# Worked Problems on a Nanobody Facing a DUF4258 Domain

The target is a DUF4258 domain-containing protein from Methanothrix. The surface the binder covers centers on one target helix, from Asp44 to Arg53, with Phe51 offering a greasy patch and Glu52 an acidic one. Around it lie Cys54 and Glu56, the strand residue His91, and loops carrying Glu89, Trp111 and a run of acids: Asp113, Glu115 and Glu116.

Target sequence: MSESPCPFSLQESLFGFKRSPFMPEELIRAMRSLILQGRIAFTDHARIRMFERCIESNAVIDLILKGEIIERYTESTPCPSALILGPIENHACHVVAALCRDRVKIITVYWPDEEEWLDSRKRRCK

The binder is a nanobody of 116 residues, numbered here simply in order along the chain.

Starting binder sequence: QVQLQESGGGLVQAGGSLRLSCAASGNIFATKKMGWYRQAPGKEREFVAGINRNRELIADSVKGRFTISRDNAKNTVYLQMNSLKPEDTAVYYCAAGKQRTPMNYWGQGTQVTVSS

Co-folded model of the target and the binder:
Amino acid sequence: MSESPCPFSLQESLFGFKRSPFMPEELIRAMRSLILQGRIAFTDHARIRMFERCIESNAVIDLILKGEIIERYTESTPCPSALILGPIENHACHVVAALCRDRVKIITVYWPDEEEWLDSRKRRCK
Amino acid sequence: QVQLQESGGGLVQAGGSLRLSCAASGNIFATKKMGWYRQAPGKEREFVAGINRNRELIADSVKGRFTISRDNAKNTVYLQMNSLKPEDTAVYYCAAGKQRTPMNYWGQGTQVTVSS
């Protein structure tokens, strides 16, 4: 429900006629600040997906510290969230993280499917 | 190729215990991670417990009651299930995979039935 169709990949930005309350740089800076203070939590879903994909917590932390936001979900509950792209062991990886008042919550982690993502960055139509 | 053979399922009264075993044969490099999933009738398959490189993960729903261990010499993973409840009734599947692939290998499943 948080992702949009290909024509609406920019729905929260200028093209959707609705001002975004967060620029990507502001959002990632806030996440990084909390992470550097140790204010990070992993949901049960994220922990299971990380186990299944052999992804360690420190790799997720490094990805957020060095990666880039490729989608924003400003209307997500309970906290605004973003899809962050970065490499883990030379493979493109996606992390969905929420910026909550007191911490960053890791919602899920996965290897993007080439059938669903172009260059790991843009959702494919259809 | 990897073959996974589950054993240890059966009927047990609530409060009882069972120990499931999953022996892996074939390409041991395809068993860098192993785990247990379960599926009750009409429900989606869910993760129960897993082990890789000496790290364990236990699902919150069974934490404190189930434990997982691995005997590397036998390529066997064990699920110790204590304090069983009727809601633990399900087919339990062993799964295995390489480090960065999905769980690509699955056993045939073993039935666990917990009577009240």
């Amino acid at each position: 429900m948080s992702e949009s169709p290909c024509p609406f990949s920019l729905q929260e930005s200028l093209f959707g006629f609705k001002r975004s309350p967060f620029m990507p740089e502001e959002l990632i800076r806030a996440m990084r600040s909390l992470i550097l203070q140790g204010r990070i939590a992993f949901t049960d879903h994220a922990r299971i997906r990380m186990f299944e994909r052999c992804i360690e917590s420190n790799a997720v932390i490094d990805l957020i510290l060095k990666g880039e936001i490729i989608e924003r979900y400003t209307e997500s509950t309970p906290c605004p969230s973003a899809l962050i792209l970065g490499p883990i062991e030379n493979h493109a990886c996606h992390v969905v993280a929420a910026l909550c008042r007191d911490r960053v919550k890791i919602i899920t982690v996965y290897w993007p499917d080439e059938e669903e993502w172009l260059d790991s960055r843009k959702r494919r139509c259809k | 190729q990897v073959q996974l053979q589950e054993s240890g399922g059966g009927l047990v009264q609530a409060g009882g215990s069972l120990r499931l075993s999953c022996a892996a044969s074939g390409n041991i490099f395809a068993t860098k991670k192993m785990g247990w999933y379960r599926q009750a009738p009409g429900k989606e398959r869910e993760f129960v417990a897993g082990i890789n490189r000496n790290r364990e993960l236990i699902a919150d729903s069974v934490k404190g009651r189930f434990t997982i261990s691995r005997d590397n010499a036998k390529n066997t993973v064990y699920l110790q299930m204590n304090s069983l409840k009727p809601e633990d009734t399900a087919v339990y599947y062993c799964a295995a995979g390489k480090q960065r692939t999905p769980m690509n290998y699955w056993g045939q499943g073993t039935q666990v039935t917990v009577s009240s």

In the starting model, binder residues Phe47, Asn52, Leu57 and Met103 pack on target Phe51. Lys33 and Tyr37 hydrogen-bond to Glu52, Arg55 pairs with Glu56, and Arg100 pairs with Glu89 while packing on Trp111. Binder Asp60 sits near target Asp44, a like-charge pairing.

Structures and outcomes alike are computed, not measured: each swap's effect is read from how a structure prediction rates the interface. Each mutant is compared with the current lead, the best design so far.

## Leu57 to Asp

Is the Leu57 to Asp mutant of the starting design worth synthesizing if the goal is tighter binding?

Prediction: No, it probably binds worse, and the lead stays as it was. Leu57, in CDR2, packs on target Arg47, Ile48 and Phe51. With Asp57 the model finds no dependable placement. A likely reason is that a charged side chain is a poor replacement for a greasy one against Ile48 and Phe51.

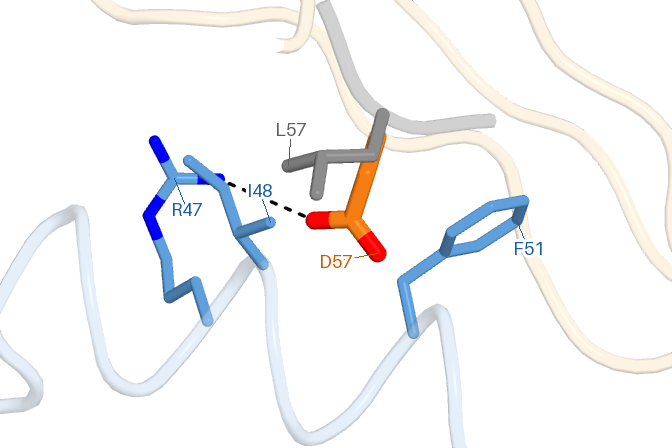
Binder Leu57 to Asp, old side chain gray and new one orange, with target Arg47, Ile48 and Phe51 in blue. Only one of the repeated predictions is pictured each time, with dashes for its possible hydrogen bonds; the text goes by what most predictions agree on, which may be fewer bonds.

## Gly50 to Leu with Leu57 to Glu

Does combining Gly50 to Leu and Leu57 to Glu reduce binding to the target?

Prediction: Yes, it reduces it by a large margin, so neither swap is kept. Gly50, in CDR2, only grazes target Phe51, while Leu57 makes the packing described above. The mutant has no trustworthy pose. Glu57 again puts charge where a greasy side chain sat, which may contribute, but the pair cannot be separated here.

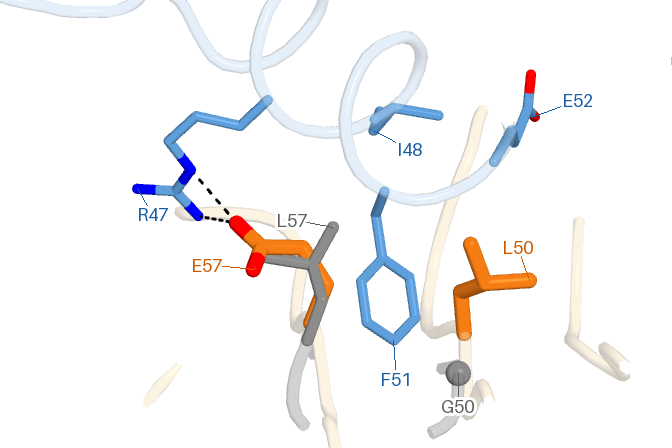
Binder Gly50 to Leu and Leu57 to Glu, with target Arg47, Ile48, Phe51 and Glu52 drawn.

## Gly50 to Asn

Does Gly50 to Asn reduce the binder's affinity for the target?

Prediction: Yes, affinity seems to decrease, and greatly; Gly50 stays. Glycine has no side chain and touches Phe51 only lightly, so little contact is there to lose. Yet the mutant's pose becomes unreliable. Perhaps there is no room here for a larger residue.

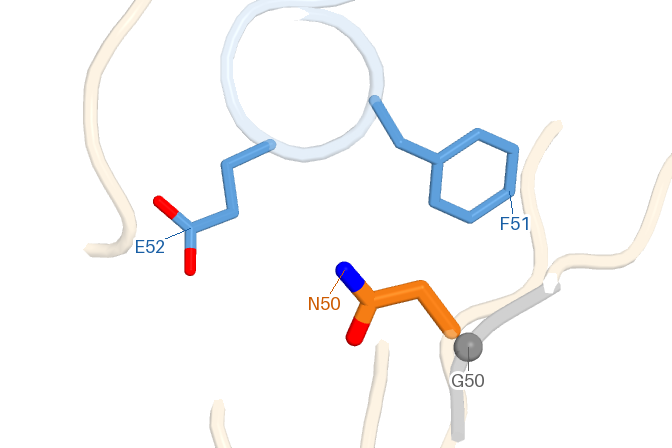
Binder Gly50 to Asn, with target Phe51 and Glu52 drawn.

## Thr101 to Asn

Statement: Thr101 to Asn would impair recognition of the target. True?

Prediction: Not true; recognition would improve, and Asn101 enters the current lead. The contacts do not explain why. Residue 101, in CDR3, skims target Glu52 before and after. Elsewhere, Asn52 begins packing on Cys54 and the backbone of Arg100 hydrogen-bonds to Trp111, but Arg100 gives up its salt bridge with Glu89.

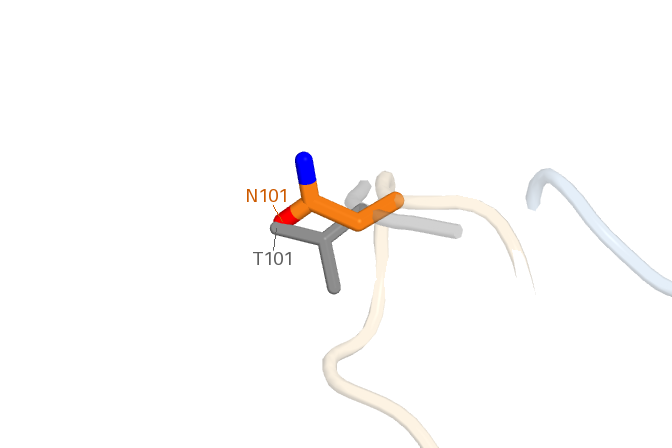
Binder Thr101 to Asn, with no target residue close enough to be drawn.

## Asn104 to Tyr

Is the Asn104 to Tyr mutant worth synthesizing if the goal is tighter binding?

Prediction: No, it probably binds worse, so the lead keeps Asn104. This CDR3 position has no steady target contact with either residue. The visible losses are elsewhere: Asn52 no longer packs on Cys54, and the backbone bond from Arg100 to Trp111 disappears. How the swap causes them is unclear.

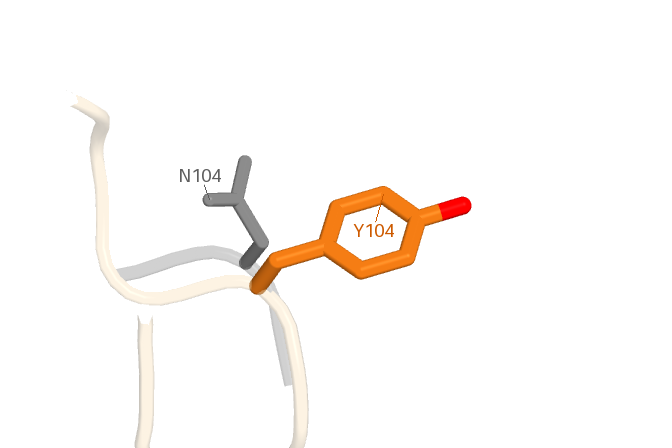
Binder Asn104 to Tyr, with no target residue close enough to be drawn.

## Arg100 to Phe

Does Arg100 to Phe reduce binding to the target?

Prediction: Yes, it reduces it by a large margin, and Arg100 remains. In the lead, this CDR3 residue packs on target His91 and Trp111, and its backbone hydrogen-bonds to Trp111. Phe100 yields no pose to rely on. The old contacts do not show why, since an aromatic ring could also pack on such neighbors.

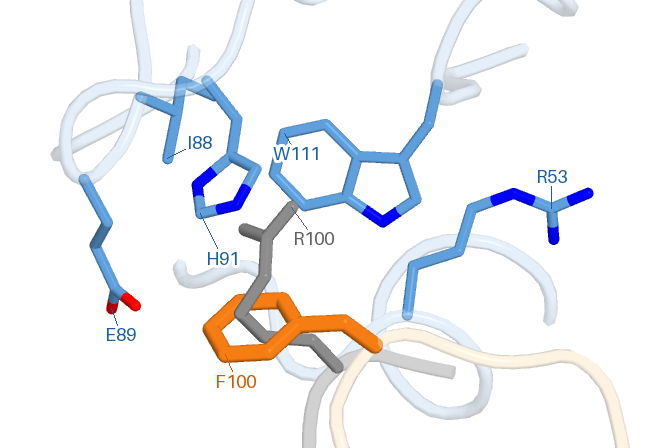
Binder Arg100 to Phe, with target Arg53, Ile88, Glu89, His91 and Trp111 drawn.

## Gly50 to Glu, Arg55 to Tyr, Leu57 to Ile, Pro102 to Gly

Does this four-swap combination reduce the binder's affinity for the target?

Prediction: Yes, affinity seems to decrease greatly, and all four swaps are dropped. Arg55, in CDR2, hydrogen-bonds to the backbone of target Ile55 and pairs with Glu56; Leu57 packs on Arg47, Ile48 and Phe51. Gly50 grazes Phe51, and Pro102, in CDR3, has no steady contact. The mutant loses any confident placement. Tyr55 cannot supply arginine's positive charge beside Glu56, a plausible cost, but four changes at once leave the blame unassigned.

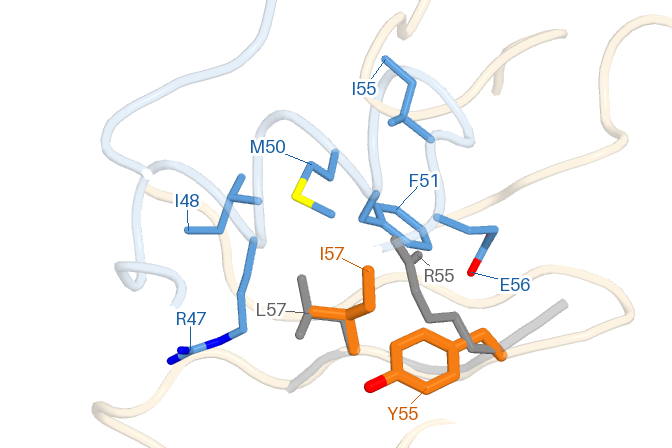
Binder Arg55 to Tyr and Leu57 to Ile, the mutant laid onto the earlier design's pose, with target Arg47, Ile48, Met50, Phe51, Ile55 and Glu56 drawn.

## Ile51 to Leu with Arg100 to Gln

Statement: Ile51 to Leu together with Arg100 to Gln would impair recognition of the target. True?

Prediction: True, recognition would be impaired, and severely; the lead is unchanged. Residue 51, in CDR2, grazes Phe51 either way. Gln100 hydrogen-bonds to target Glu89 but gives up the packing on His91 and Trp111, perhaps because it is shorter than arginine. Lys33, Asn52 and Asn54 also lose packing on Glu52, Cys54 and Glu56. The two swaps are not tested apart.

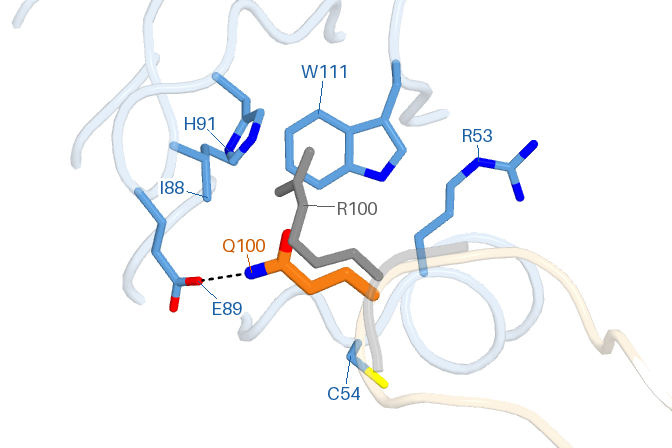
Binder Arg100 to Gln, with target Arg53, Cys54, Ile88, Glu89, His91 and Trp111 drawn.

## Arg100 to Tyr

Is the Arg100 to Tyr mutant worth synthesizing if the goal is tighter binding?

Prediction: No, it probably binds far worse, so Arg100 stays. The arginine's packing on His91 and Trp111 and its backbone bond to Trp111 give way to a model with no settled pose. As with Phe100 in this same lead, the contacts leave the reason open.

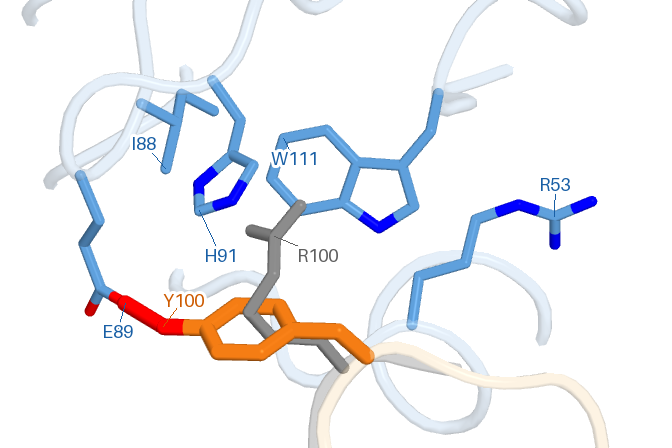
Binder Arg100 to Tyr, with target Arg53, Ile88, Glu89, His91 and Trp111 drawn.

## Leu57 to Tyr with Pro102 to Ser

Does combining Leu57 to Tyr and Pro102 to Ser reduce binding to the target?

Prediction: Yes, it reduces it, and neither swap is carried forward. Tyr57 merely brushes Arg47, where Leu57 had packed on Arg47, Ile48 and Phe51. Residue 102 has no steady contact in either form. Arg100 regains its salt bridge with Glu89, but packing by Asn52 and Asn54 is lost. The missing greasy contact at 57 may matter, though the pair was changed together.

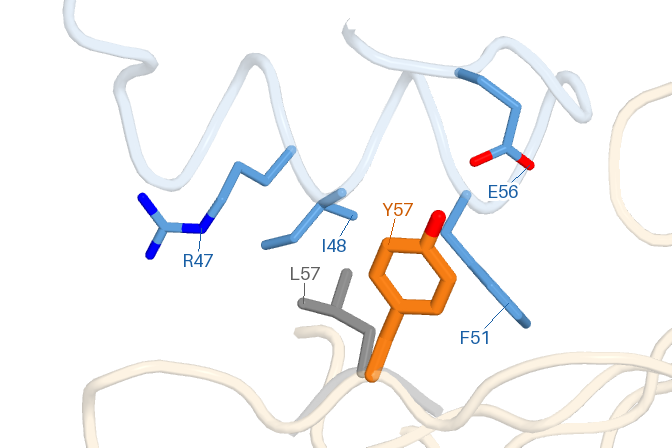
Binder Leu57 to Tyr, with target Arg47, Ile48, Phe51 and Glu56 drawn.

## Leu57 to Ser

Does Leu57 to Ser reduce the binder's affinity for the target?

Prediction: Yes, affinity seems to decrease, so Leu57 stays. Ser57 still packs on Phe51 but no longer on Arg47 or Ile48, as might be expected of a smaller, more polar side chain. Lys33 gains packing on Phe51 and Cys54, while Asn54 loses its contacts with Glu56.

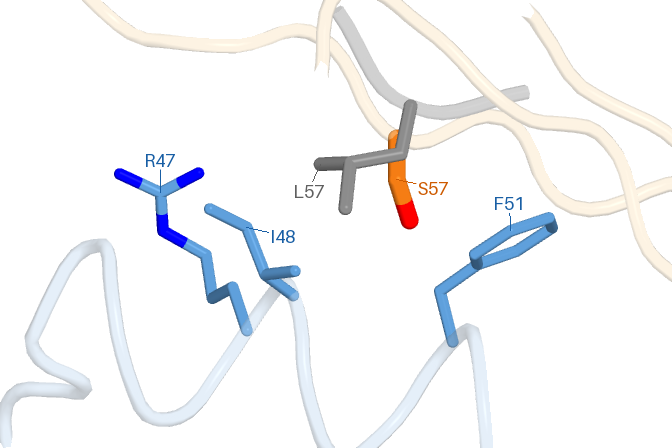
Binder Leu57 to Ser, with target Arg47, Ile48 and Phe51 drawn.

## Asn52 to Arg

Statement: Asn52 to Arg would impair recognition of the target. True?

Prediction: Not true; recognition would improve, and Arg52 joins Asn101 in the current lead. This CDR2 residue keeps its packing on Phe51 and Cys54 and adds a salt bridge with target Glu56. That opposite-charge pairing probably helps, even though Asn54 loses its own contacts with Glu56.

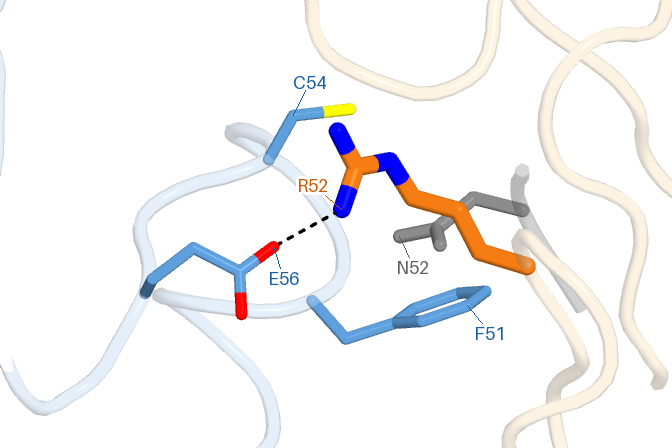
Binder Asn52 to Arg, with target Phe51, Cys54 and Glu56 drawn.

## Arg100 to Phe, with Arg52 in place

Is the Arg100 to Phe mutant of this newer lead worth synthesizing if the goal is tighter binding?

Prediction: No, it probably binds worse, and Arg100 is retained. This time the pose holds: Phe100 packs on Glu89, His91 and Trp111. What goes is arginine's hydrogen bond to His91, which a phenylalanine side chain cannot make; that may be the cost.

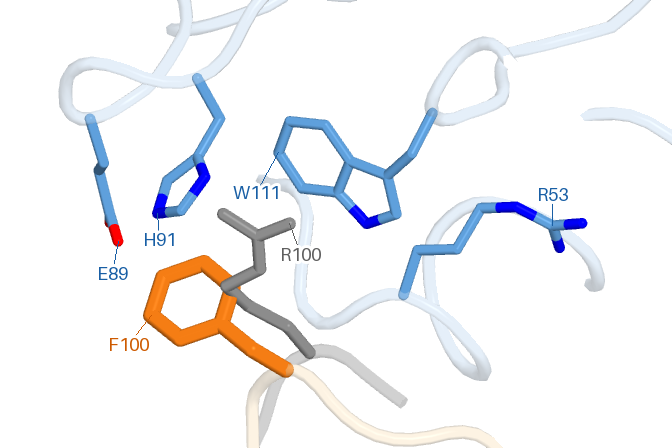
Binder Arg100 to Phe, with target Arg53, Glu89, His91 and Trp111 drawn.

## Lys33 to Tyr with Met103 to Arg

Does combining Lys33 to Tyr and Met103 to Arg reduce binding to the target?

Prediction: No, it increases it, and both swaps enter the current lead. Tyr33, in CDR1, still packs on Phe51 and Glu52 but loses lysine's hydrogen bond to the backbone of Glu52. In CDR3, Met103 had packed on Phe51; Arg103 instead pairs with Glu52, despite sitting near the like-charged Arg49 and Arg53. The new salt bridge may help, but neither swap is isolated.

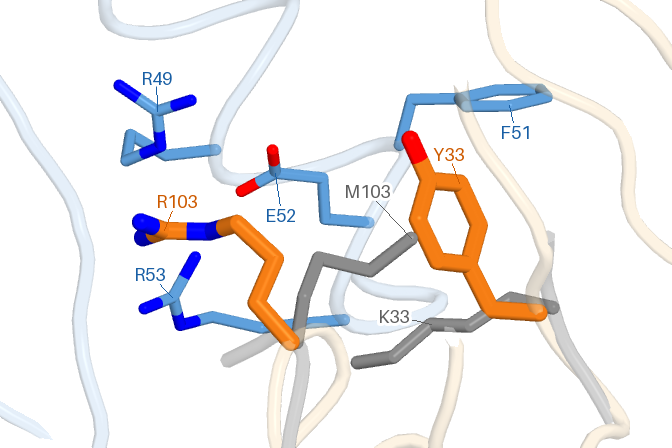
Binder Lys33 to Tyr and Met103 to Arg, the old binder laid onto the new pose, with target Arg49, Phe51, Glu52 and Arg53 drawn.

## Pro102 to Ser with Asn104 to Tyr

Does combining Pro102 to Ser and Asn104 to Tyr reduce the binder's affinity for the target?

Prediction: Yes, affinity seems to decrease, so both swaps are left out. Pro102 now packs on Glu52 and Arg53 in the lead; Ser102 hydrogen-bonds to Arg53 and to the backbone of Trp111. Tyr104 gains a hydrogen bond to Glu52 and packs on it. Gln99 loses contacts with Arg53, Cys54 and Trp111, but given the gains, the contacts do not settle the matter.

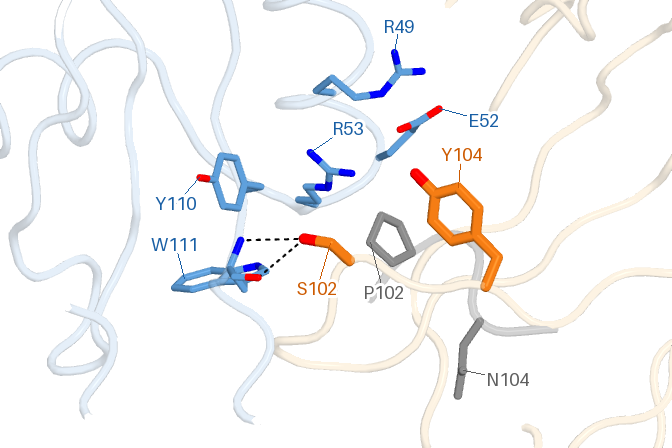
Binder Pro102 to Ser and Asn104 to Tyr, the old binder laid onto the new pose, with target Arg49, Glu52, Arg53, Tyr110 and Trp111 drawn.

## Gly50 to Asn, with Tyr33 and Arg103 in place

Statement: Gly50 to Asn would impair recognition of the target by this newer lead. True?

Prediction: True, recognition would be severely impaired, and Gly50 stays. The light touch on Phe51 is again replaced by an untrustworthy pose. The earlier inference, that a side chain may be too large here, still fits.

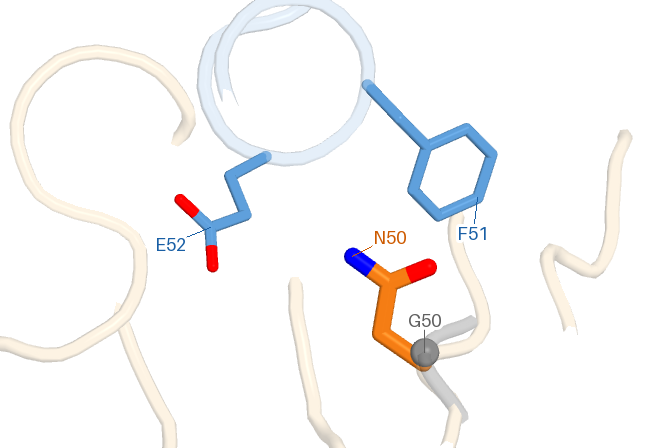
Binder Gly50 to Asn, the mutant laid onto the earlier design's pose, with target Phe51 and Glu52 drawn.

## Thr31 to Ile, Gly97 to Leu, Arg100 to Phe, Pro102 to Ser

Is the mutant carrying these four swaps worth synthesizing if the goal is tighter binding?

Prediction: Yes, likely worth it, and all four swaps enter the lead. Residue 31, in CDR1, has no steady contact before or after. In CDR3, Leu97 newly packs on Glu52 and Arg53, and Phe100 adds Glu89 to the packing on His91 and Trp111. Ser102 trades proline's packing on Glu52 and Arg53 for hydrogen bonds to the backbone of Trp111, Pro112 and Asp113. Arg103 gains a salt bridge with Asp113, while Gln99 loses its contacts. The added contacts may help, but no single swap earns the credit.

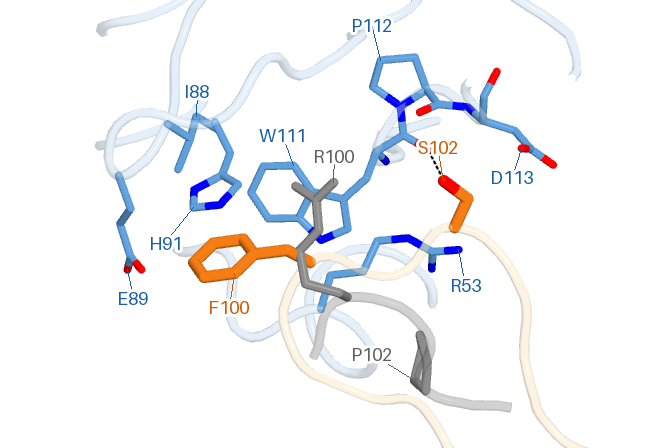
Binder Arg100 to Phe and Pro102 to Ser, with target Arg53, Ile88, Glu89, His91, Trp111, Pro112 and Asp113 drawn.

## The best design and what this target wants

This last mutant is the best design overall, predicted to bind far better than the starting one. It carries Ile31, Tyr33, Arg52, Leu97, Asn101, Phe100, Ser102 and Arg103.

Final binder sequence: QVQLQESGGGLVQAGGSLRLSCAASGNIFAIKYMGWYRQAPGKEREFVAGIRRNRELIADSVKGRFTISRDNAKNTVYLQMNSLKPEDTAVYYCAALKQFNSRNYWGQGTQVTVSS

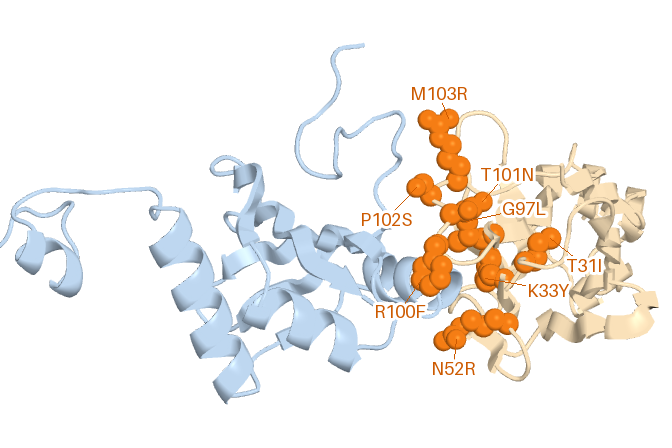
The whole final complex, target pale blue and binder pale orange, with side chains that differ from the start as orange spheres.

The predictions favor a greasy residue at binder position 57, facing Ile48 and Phe51. Asp and Ser each do worse there alone; Glu, Tyr and Ile fail only in combinations, so they count for less. Position 50 is best left as glycine: Asn is strongly disfavored in two different leads, and Leu and Glu fail alongside other swaps.

The target's acids favor positive charge nearby. Arg52 is the clearest case, improving the prediction alone, although its salt bridge with Glu56 is absent from the final model, where Arg55 makes that pairing. Arg103 ends up pairing with Asp113, Glu115 and Glu116, but arrived together with Tyr33, which packs on Phe51 and Glu52.

Position 100 depends on its surroundings. It sits against His91 and Trp111, and Phe is disfavored alone in two leads yet present in the best design. Ser102 likewise appears in both losing and winning combinations. Asn101 helps for reasons the contacts do not show, and Tyr104 is best avoided, faring worse alone and paired with Ser102.